Varying a nanobody against a Clostridium ComFB protein

The chemical problem at this site is that greasy and charged groups sit close together. The target, a late competence development ComFB family protein from Clostridium, presents helices bearing leucine and valine alongside lysine and glutamate, bordered by partly polar loops. A binder has to cover the hydrocarbon without stranding polar groups away from water or a partner.

Target sequence: MSREFLNYSEVIVKNLLDKLLLSYSDICKCEKCKADMMALSLNYVKPRYVVSEKGQLYTKAQTEINHGEMVVITSSVLRAIEVVSANPRHD

Starting nanobody (VHH) sequence: EVQLVESGGGLVQPGGSLTLSCAASGFTVSDNHMAWYRQAPGKKRELVAFIFIDGETNYMDSVKGRFTISRDNAKNSVYLQMNSLRAEDTAVYYCAAAMGRRKPLSWGQGTLVTVSS

Modelled complex:
């Protein structure tokens, strides 16, 4: 049986970053800056490695994250946006 | 100019309730993610509740089920309904908006909530 694993925190942080960036108008949102924001955020977010068996992954991981953990993750992404937007490292 | 003015803080007994209000000017509340933070004496400011542009909400674990963040777009205001208050909820509460170039948040001046017998 084929199995994959991934860090579900990457999925959460990516979705939060895209959602949070909707309210920012005067910062760089290029792919390099988004990658920097992702990397910085993930260094402060607990890893959540999960094993994928087709059709089961996101439902199980989503039900394991409570609202308190989402606030901590949201805070980490907000901090990353602040740090990266102040010193962009792109072309 | 962006301004956030918090009100509704005060002294309340454990188990009591308070509603905090945040009047916003210089921007539209519904166009921004909005938040309540708090800072207790000697502690770092912490995110308490968050409301996204689409209305989705997140809460810190210790307040889940007791606090509710909401907004009134007609009044351009954000609220925090606080129920079943505990001594550890004592803090200055700040309203914040996720906006701005180098700072993800704009802040109000804060409103003090004291939970004490």
């Amino acid at each position: 049986m084929s199995r994959e694993f991934l860090n579900y925190s990457e999925v959460i942080v990516k979705n939060l970053l895209d959602k949070l960036l909707l309210s920012y108008s005067d910062i760089c949102k290029c792919e390099k800056c988004k990658a920097d924001m992702m990397a910085l955020s993930l260094n402060y977010v607990k890893p959540r490695y999960v094993v994928s068996e087709k059709g089961q992954l996101y439902t199980k991981a989503q039900t394991e994250i409570n609202h308190g953990e989402m606030v901590v993750i949201t805070s980490s992404v907000l901090r990353a946006i602040e740090v990266v937007s102040a010193n962009p490292r792109h072309d | 100019e962006v301004q956030l003015v918090e009100s509704g803080g005060g002294l309340v007994q454990p188990g009591g309730s308070l509603t905090l209000s945040c009047a916003a000017s210089g921007f539209t509340v519904s166009d921004n993610h909005m938040a309540w933070y708090r800072q207790a004496p000697g502690k770092k400011r912490e995110l308490v509740a968050f409301i996204f542009i689409d209305g989705e909400t997140n809460y810190m674990d210790s307040v889940k089920g007791r606090f509710t963040i909401s907004r009134d777009n007609a009044k351009n205001s954000v609220y925090l309904q606080m129920n079943s208050l505990r001594a550890e909820d004592t803090a200055v509460y700040y309203c914040a908006a996720a906006m701005g170039r180098r700072k993800p948040l704009s802040w109000g001046q804060g409103t003090l909530v004291t939970v004490s017998s």

Nothing was measured in a lab; every structure and outcome here was computed. Numbering is sequential along each chain and follows no antibody scheme. Each mutant was made from the baseline, meaning the best design so far, and compared with it.

The predicted binding verdict on N58W+K103R was much worse. Binder Asn58 in CDR2 had only grazed target Met70, Val71 and Thr74, and binder Lys103 in CDR3 had grazed target Glu82. The mutant could not be placed reliably. Tryptophan's bulk seemed a likelier cause than an exchange of positive side chains, but neither edit was tested alone.

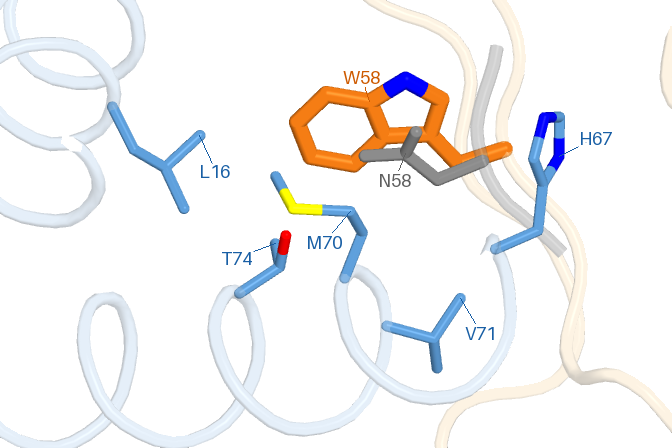
N58W near target Met70, Val71 and Thr74, with the old side chain gray, the new one orange and target residues blue. Here and below, any dashes link polar atoms that lie close in one sampled model; the text follows the consensus of the predictions, so the two can differ.

As for R102Y, the mutant was predicted to bind about as well as the baseline. In CDR3, Arg102 had brushed target Glu82, and tyrosine brushed Glu82 and Ala86. Neither the charge nor the ring appeared to contribute much, and the starting design stayed.

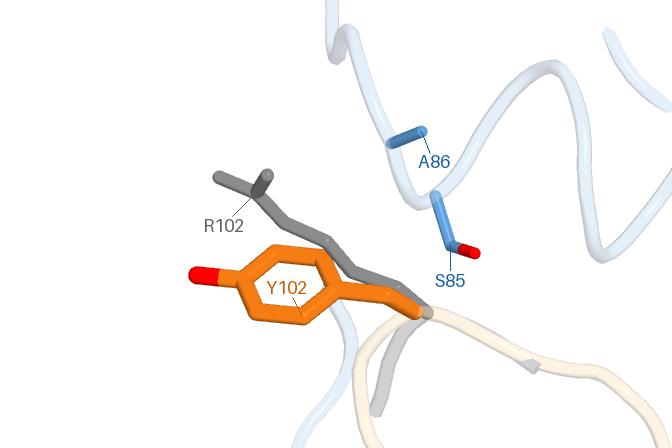
R102Y beside target Ser85 and Ala86.

With N32S in place, the binder outperformed the baseline in the prediction. Asn32 in CDR1 had made marginal contact with target Ser23, while the shorter serine had no consistent partner. The contacts did not explain the gain. N32S was carried forward.

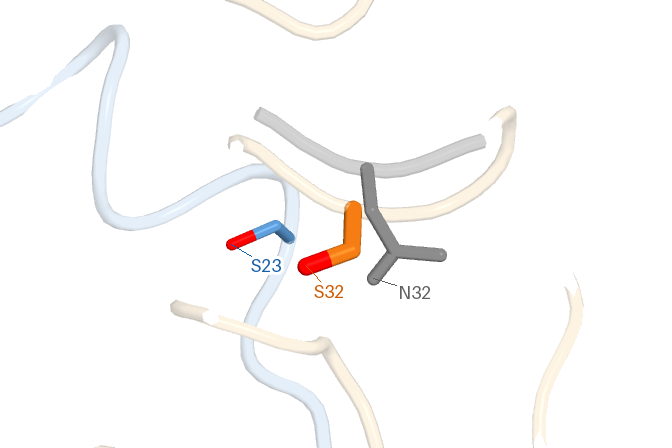
N32S beside target Ser23.

For R101K+P104A, the computed verdict was a large improvement. In CDR3, Arg101 had skimmed target Ser25 and Asp26, whereas lysine settled against Asp26. Binder Pro104 had rested on target Glu82; alanine kept that contact, reached target Leu78 and made a backbone hydrogen bond to target Tyr24, as proline had in the starting design.

Elsewhere, binder His33 gained packing on target Lys19, and the backbones of binder Thr57 and Tyr59 bonded to target His67 and Gly68, respectively. Removing the proline ring frees a backbone NH and may have let the loop seat better, though the credit belonged to the pair. Both edits joined the baseline.

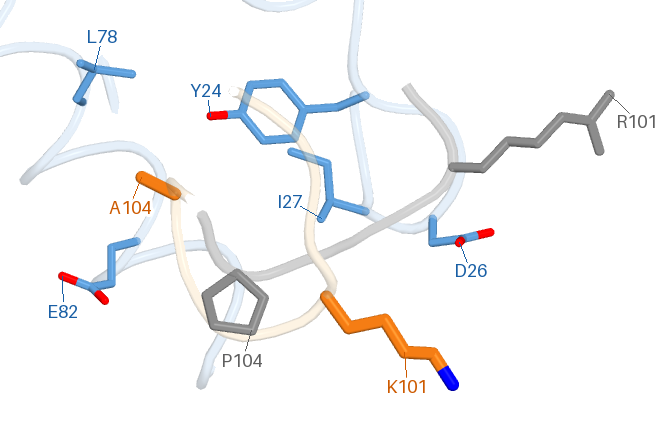
R101K+P104A near target Tyr24, Asp26, Leu78 and Glu82, with the old binder laid onto the new pose.

In the case of G100R+L105W, modelled binding was far looser. Binder Gly100 had lightly touched target Tyr24 and Ile27, and binder Leu105 had just reached Tyr24. No dependable pose emerged with both CDR3 residues enlarged, a hint that light contact need not mean spare room.

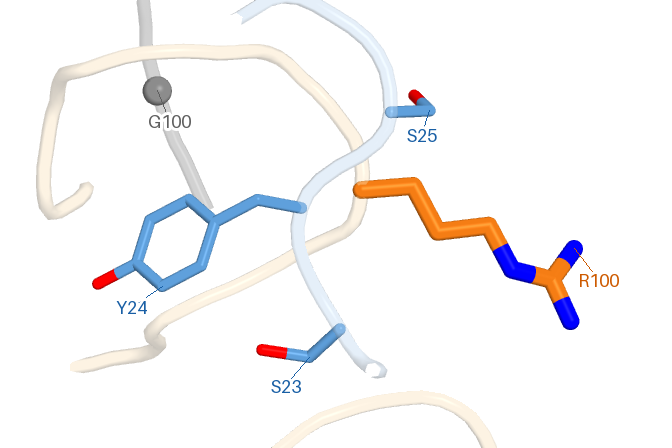
G100R laid onto the earlier design's pose, near target Ser23, Tyr24 and Ser25.

Carrying S32N+E56R, the binder was predicted to outperform the baseline. The restored Asn32 hydrogen-bonded to target Ser23, which serine had hardly reached. In CDR2, Glu56 gave up a salt bridge to target Lys19, and arginine put a like charge near it, normally a penalty.

New hydrogen bonds may have compensated: the binder's His33 backbone to target Ser23, its Arg102 to the target Ala86 backbone, and its Lys103 backbone to target Ser85. Whether Arg56 itself helped remained unresolved. This mutant became the baseline, undoing N32S.

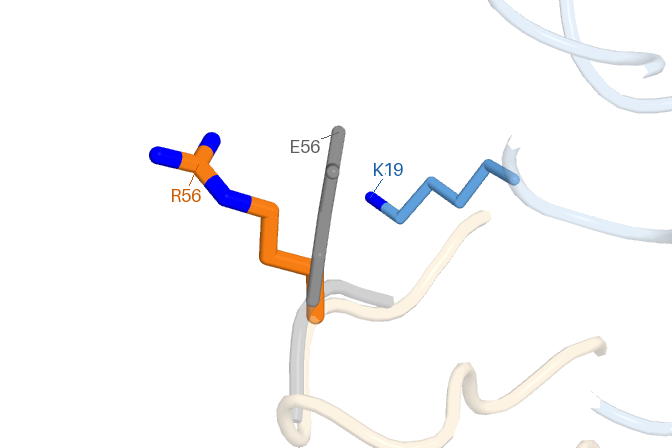
E56R beside target Lys19.

The verdict on N58F+R102S was a steep fall in predicted binding. Binder Asn58 had hydrogen-bonded to target His67 and lain against Met70. Phenylalanine instead met target Leu20, Ser23, Tyr24 and Leu78 in a different pose, while binder Ser102 lost arginine's hold on target Ala86. The ring found hydrophobic company, apparently at the expense of the original arrangement.

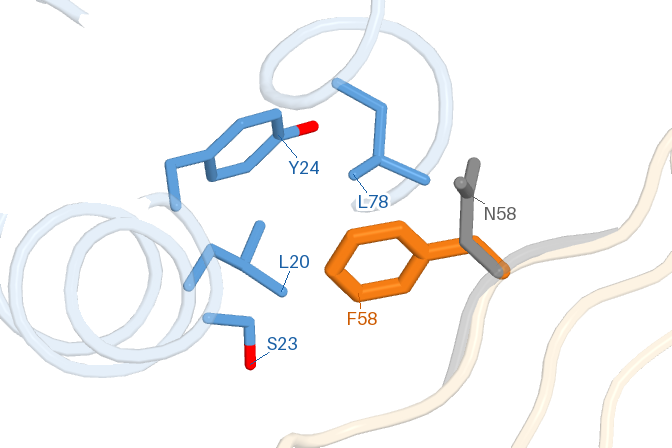
N58F among target Leu20, Ser23, Tyr24 and Leu78, with the old binder laid onto the new pose.

As for H33F+G100E, the mutant was expected to bind much more loosely. His33 in CDR1 had hydrogen-bonded to the backbone of target Lys19 and Leu20, which a phenyl ring cannot do. Binder Gly100 had lain near target Asp26, so glutamate may have added repulsion as well as bulk. With no trustworthy pose, both explanations remained inferences.

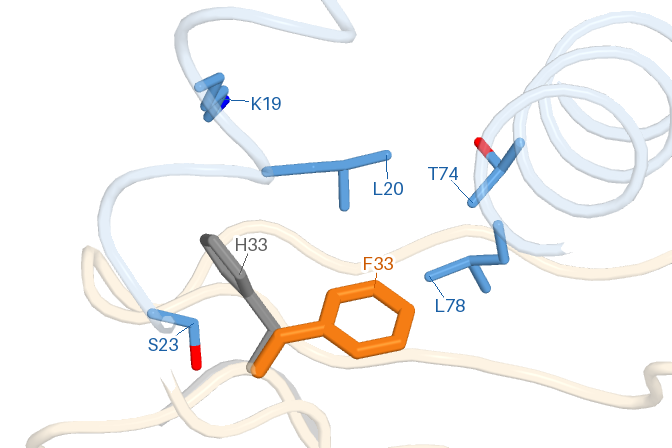
H33F laid onto the earlier design's pose, near target Lys19, Leu20 and Ser23.

With N32L+Y59V in place, the binder roughly matched the baseline in the computation. Its Leu32 traded a hydrogen bond to target Ser23 for packing. In CDR2, Val59 lost tyrosine's backbone bond to target Gly68, and binder Thr57 and Lys64 lost their contacts with target His67. The bond from binder Lys103 to target Ser85 also went. These contacts seemed dispensable or compensated, and neither edit was kept.

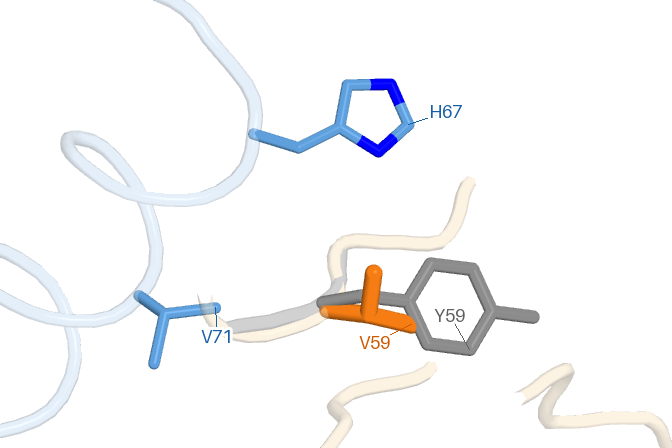
Y59V near target His67 and Val71.

For F50W+R56A, the modelled verdict was much worse binding. Phe50 in CDR2 had sat against target Leu20 and Thr74, but tryptophan only skimmed Leu78 and Arg79 in a shifted pose. Binder Ala56 had no lasting contact, and binder Asn58, Lys101 and Arg102 lost interactions too. Since removing a like charge near target Lys19 should cost little electrostatically, the oversized ring was the stronger suspect.

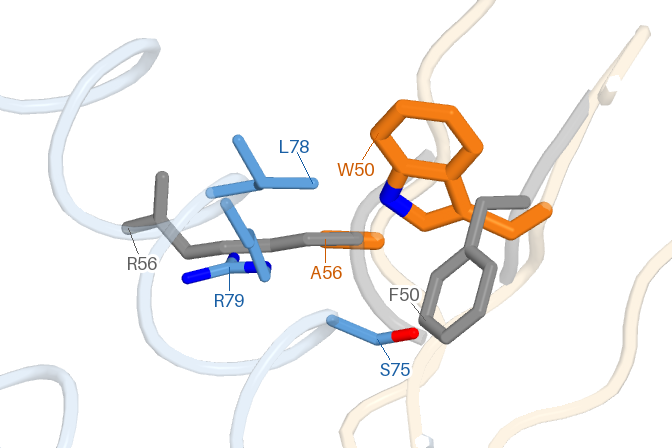
F50W+R56A with target Ser75, Leu78 and Arg79, the old binder laid onto the new pose.

In the case of A98D+K101R, predicted binding was far weaker. Ala98 in CDR3 had nestled against target Tyr24, its backbone bonded to target Ser23, while binder Lys101 lay on target Asp26. The mutant had no convincing placement. Burying a carboxylate in place of a methyl could be costly, though reversing R101K might also have hurt.

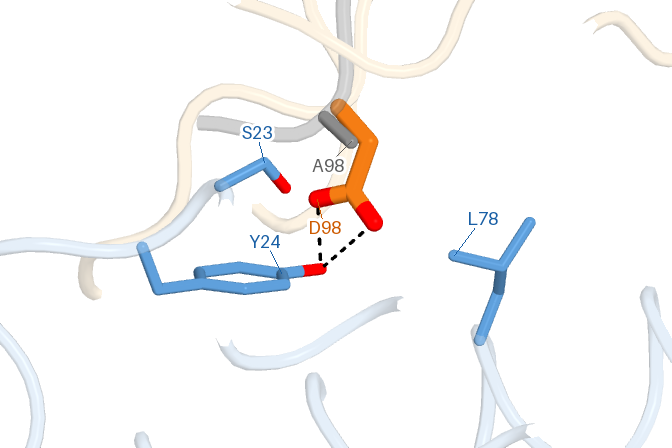
A98D near target Ser23, Tyr24 and Leu78.

With A104I alone, the binder fell far below the baseline in predicted binding. Its Ala104 had fitted against target Leu78, Ile81 and Glu82, with backbone bonds to Tyr24 and Glu82. Isoleucine added packing on Tyr24 but lost Leu78 and the Glu82 bond, and binder Arg102 and Lys103 lost their bonds to target Ala86 and Ser85. The larger, branched side chain probably pushed this stretch of CDR3 off the helix.

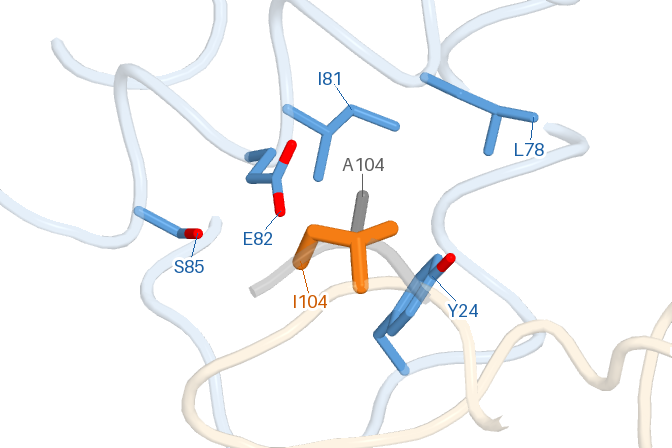
A104I among target Tyr24, Leu78, Ile81 and Glu82.

The computed verdict on N58D+A104V was a large decline. Binder Asp58 stayed on target Met70 but lost the bond to His67, perhaps because aspartate lacks asparagine's donor group. Binder Val104, like isoleucine, lost target Leu78 and the Glu82 bond. Hydrogen bonds from CDR1 to target Ser23 and from binder Thr57 to target His67 also disappeared. Crowding at position 104 fitted the result, although either edit could have contributed.

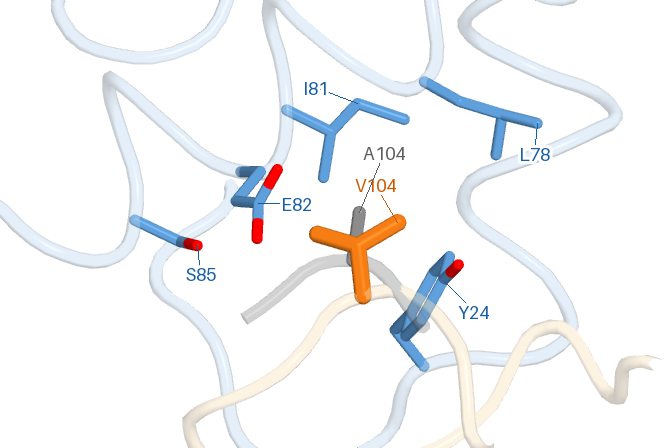
A104V among target Tyr24, Leu78, Ile81 and Glu82.

As for F50Q+R102L, the mutant was modelled as binding much more loosely, with no reliable pose. Glutamine replaced the binder's aromatic contact with target Leu20 and Thr74 by a polar amide, and leucine could not supply arginine's hydrogen bond to target Ala86. The earlier tolerance of R102Y pointed toward F50Q, but that test preceded the Ala86 bond.

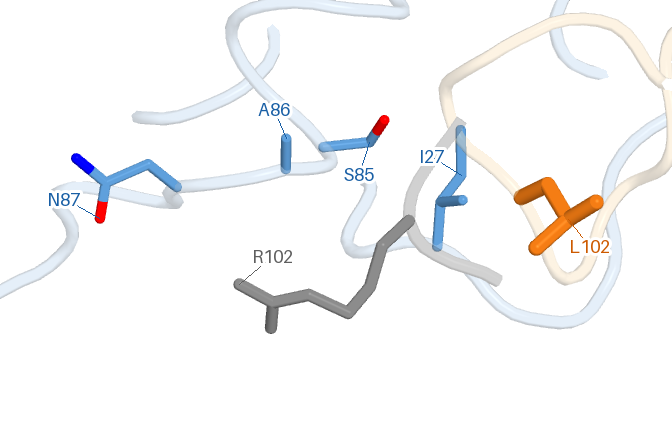
R102L laid onto the earlier design's pose, near target Ser85, Ala86 and Asn87.

Carrying G100A+K101V, the binder was predicted to underperform the baseline by a wide margin. Its Gly100 had skirted target Tyr24, Asp26 and Ile27, and its Lys101 had leaned on Asp26; the mutant's position was uncertain. The loop may have needed glycine's backbone freedom, lysine's reach and charge, or both.

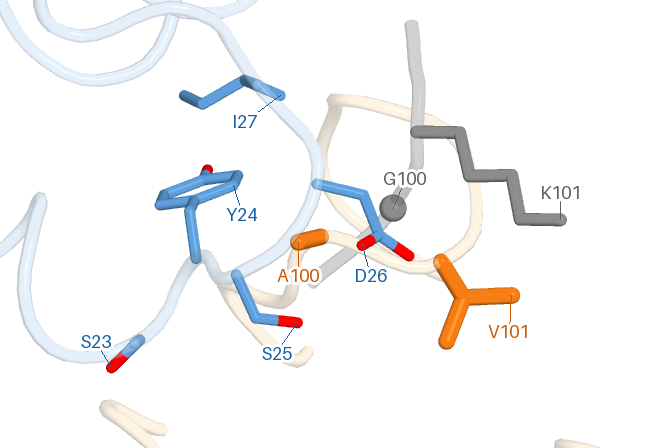
G100A+K101V beside target Tyr24, Asp26 and Ile27.

For D54W+R56Y, the predicted verdict was far poorer binding. Both CDR2 positions had faced target Lys19, with binder Asp54 supplying the remaining salt bridge. No credible complex emerged with the aromatic pair. Losing that bridge, or adding so much bulk, plausibly outweighed any relief from removing arginine's charge.

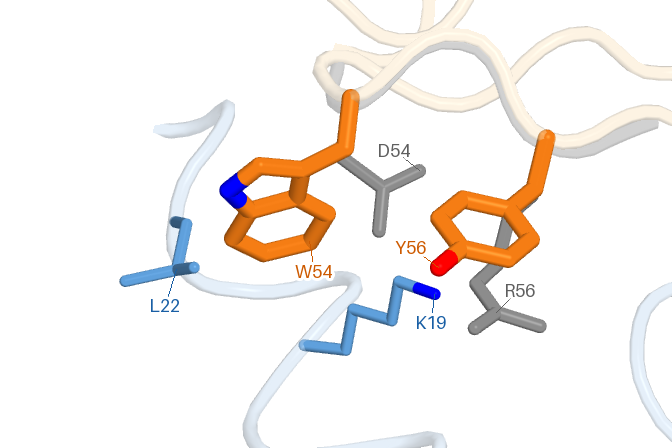
D54W+R56Y laid onto the earlier design's pose, near target Lys19 and Leu22.

In the case of N32H+K103R, expected binding was about level with the baseline. Binder His32 hydrogen-bonded to both the side chain and backbone of target Ser23, asparagine's former partner. Binder Arg103 lost the backbone bond to target Ser85 and only brushed Tyr24, Glu82 and Ser85. The effects may have been small or offsetting, and the baseline stayed.

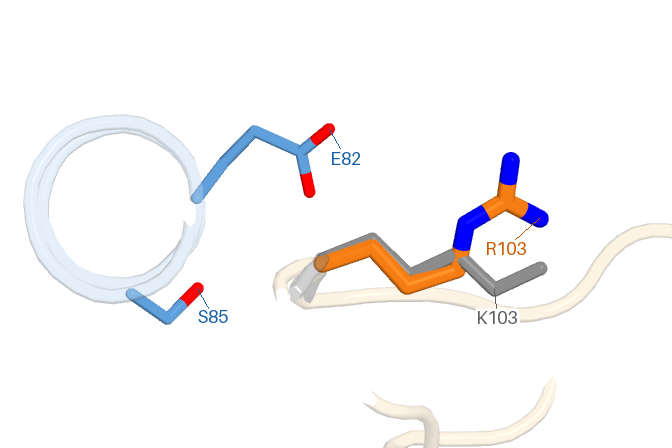
K103R near target Glu82 and Ser85.

The best design overall was the one produced by S32N+E56R, and its predicted binding was far better than the start's. With Asn32 restored, it differed from the starting nanobody by E56R+R101K+P104A, and its interface was modelled with confidence.

Final sequence: EVQLVESGGGLVQPGGSLTLSCAASGFTVSDNHMAWYRQAPGKKRELVAFIFIDGRTNYMDSVKGRFTISRDNAKNSVYLQMNSLRAEDTAVYYCAAAMGKRKALSWGQGTLVTVSS

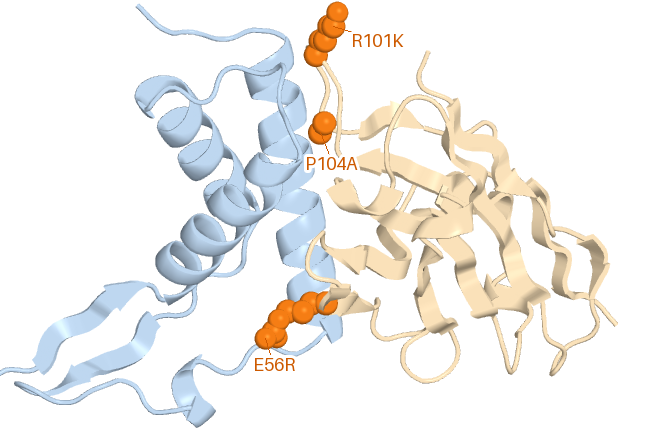
The final complex, with the target pale blue, the binder pale orange and side chains that differ from the start as orange spheres.

Against this target, the predictions favored a closely fitted hydrophobic center. Binder Phe50 covered target Leu20 and Thr74, and mutants carrying a larger or a polar replacement both fared badly. Binder Leu47, Phe52 and Ile53 added packing but were never varied. Around that center, the favored design kept specific polar partners: binder His33 for the backbone of target Lys19 and Leu20, acidic Asp54 for target Lys19, and the neutral amide of Asn58 for target His67. These preferences came from paired edits, so each remained tentative.

In CDR3, the predictions favored small residues at Ala98, Gly100 and Ala104, with Lys101 reaching target Asp26 and Arg102 bonding to target Ala86. The clearest evidence was at binder position 104, where isoleucine alone caused a large predicted loss. Binder positions 32, 59 and 103 looked more forgiving, and the value of Arg56 was never isolated. The changes to avoid, on these predictions, were bulk or branching at the small CDR3 positions, aromatics at position 58, new acids at 58, 98 or 100, and hydrophobic rings in place of the polar partners.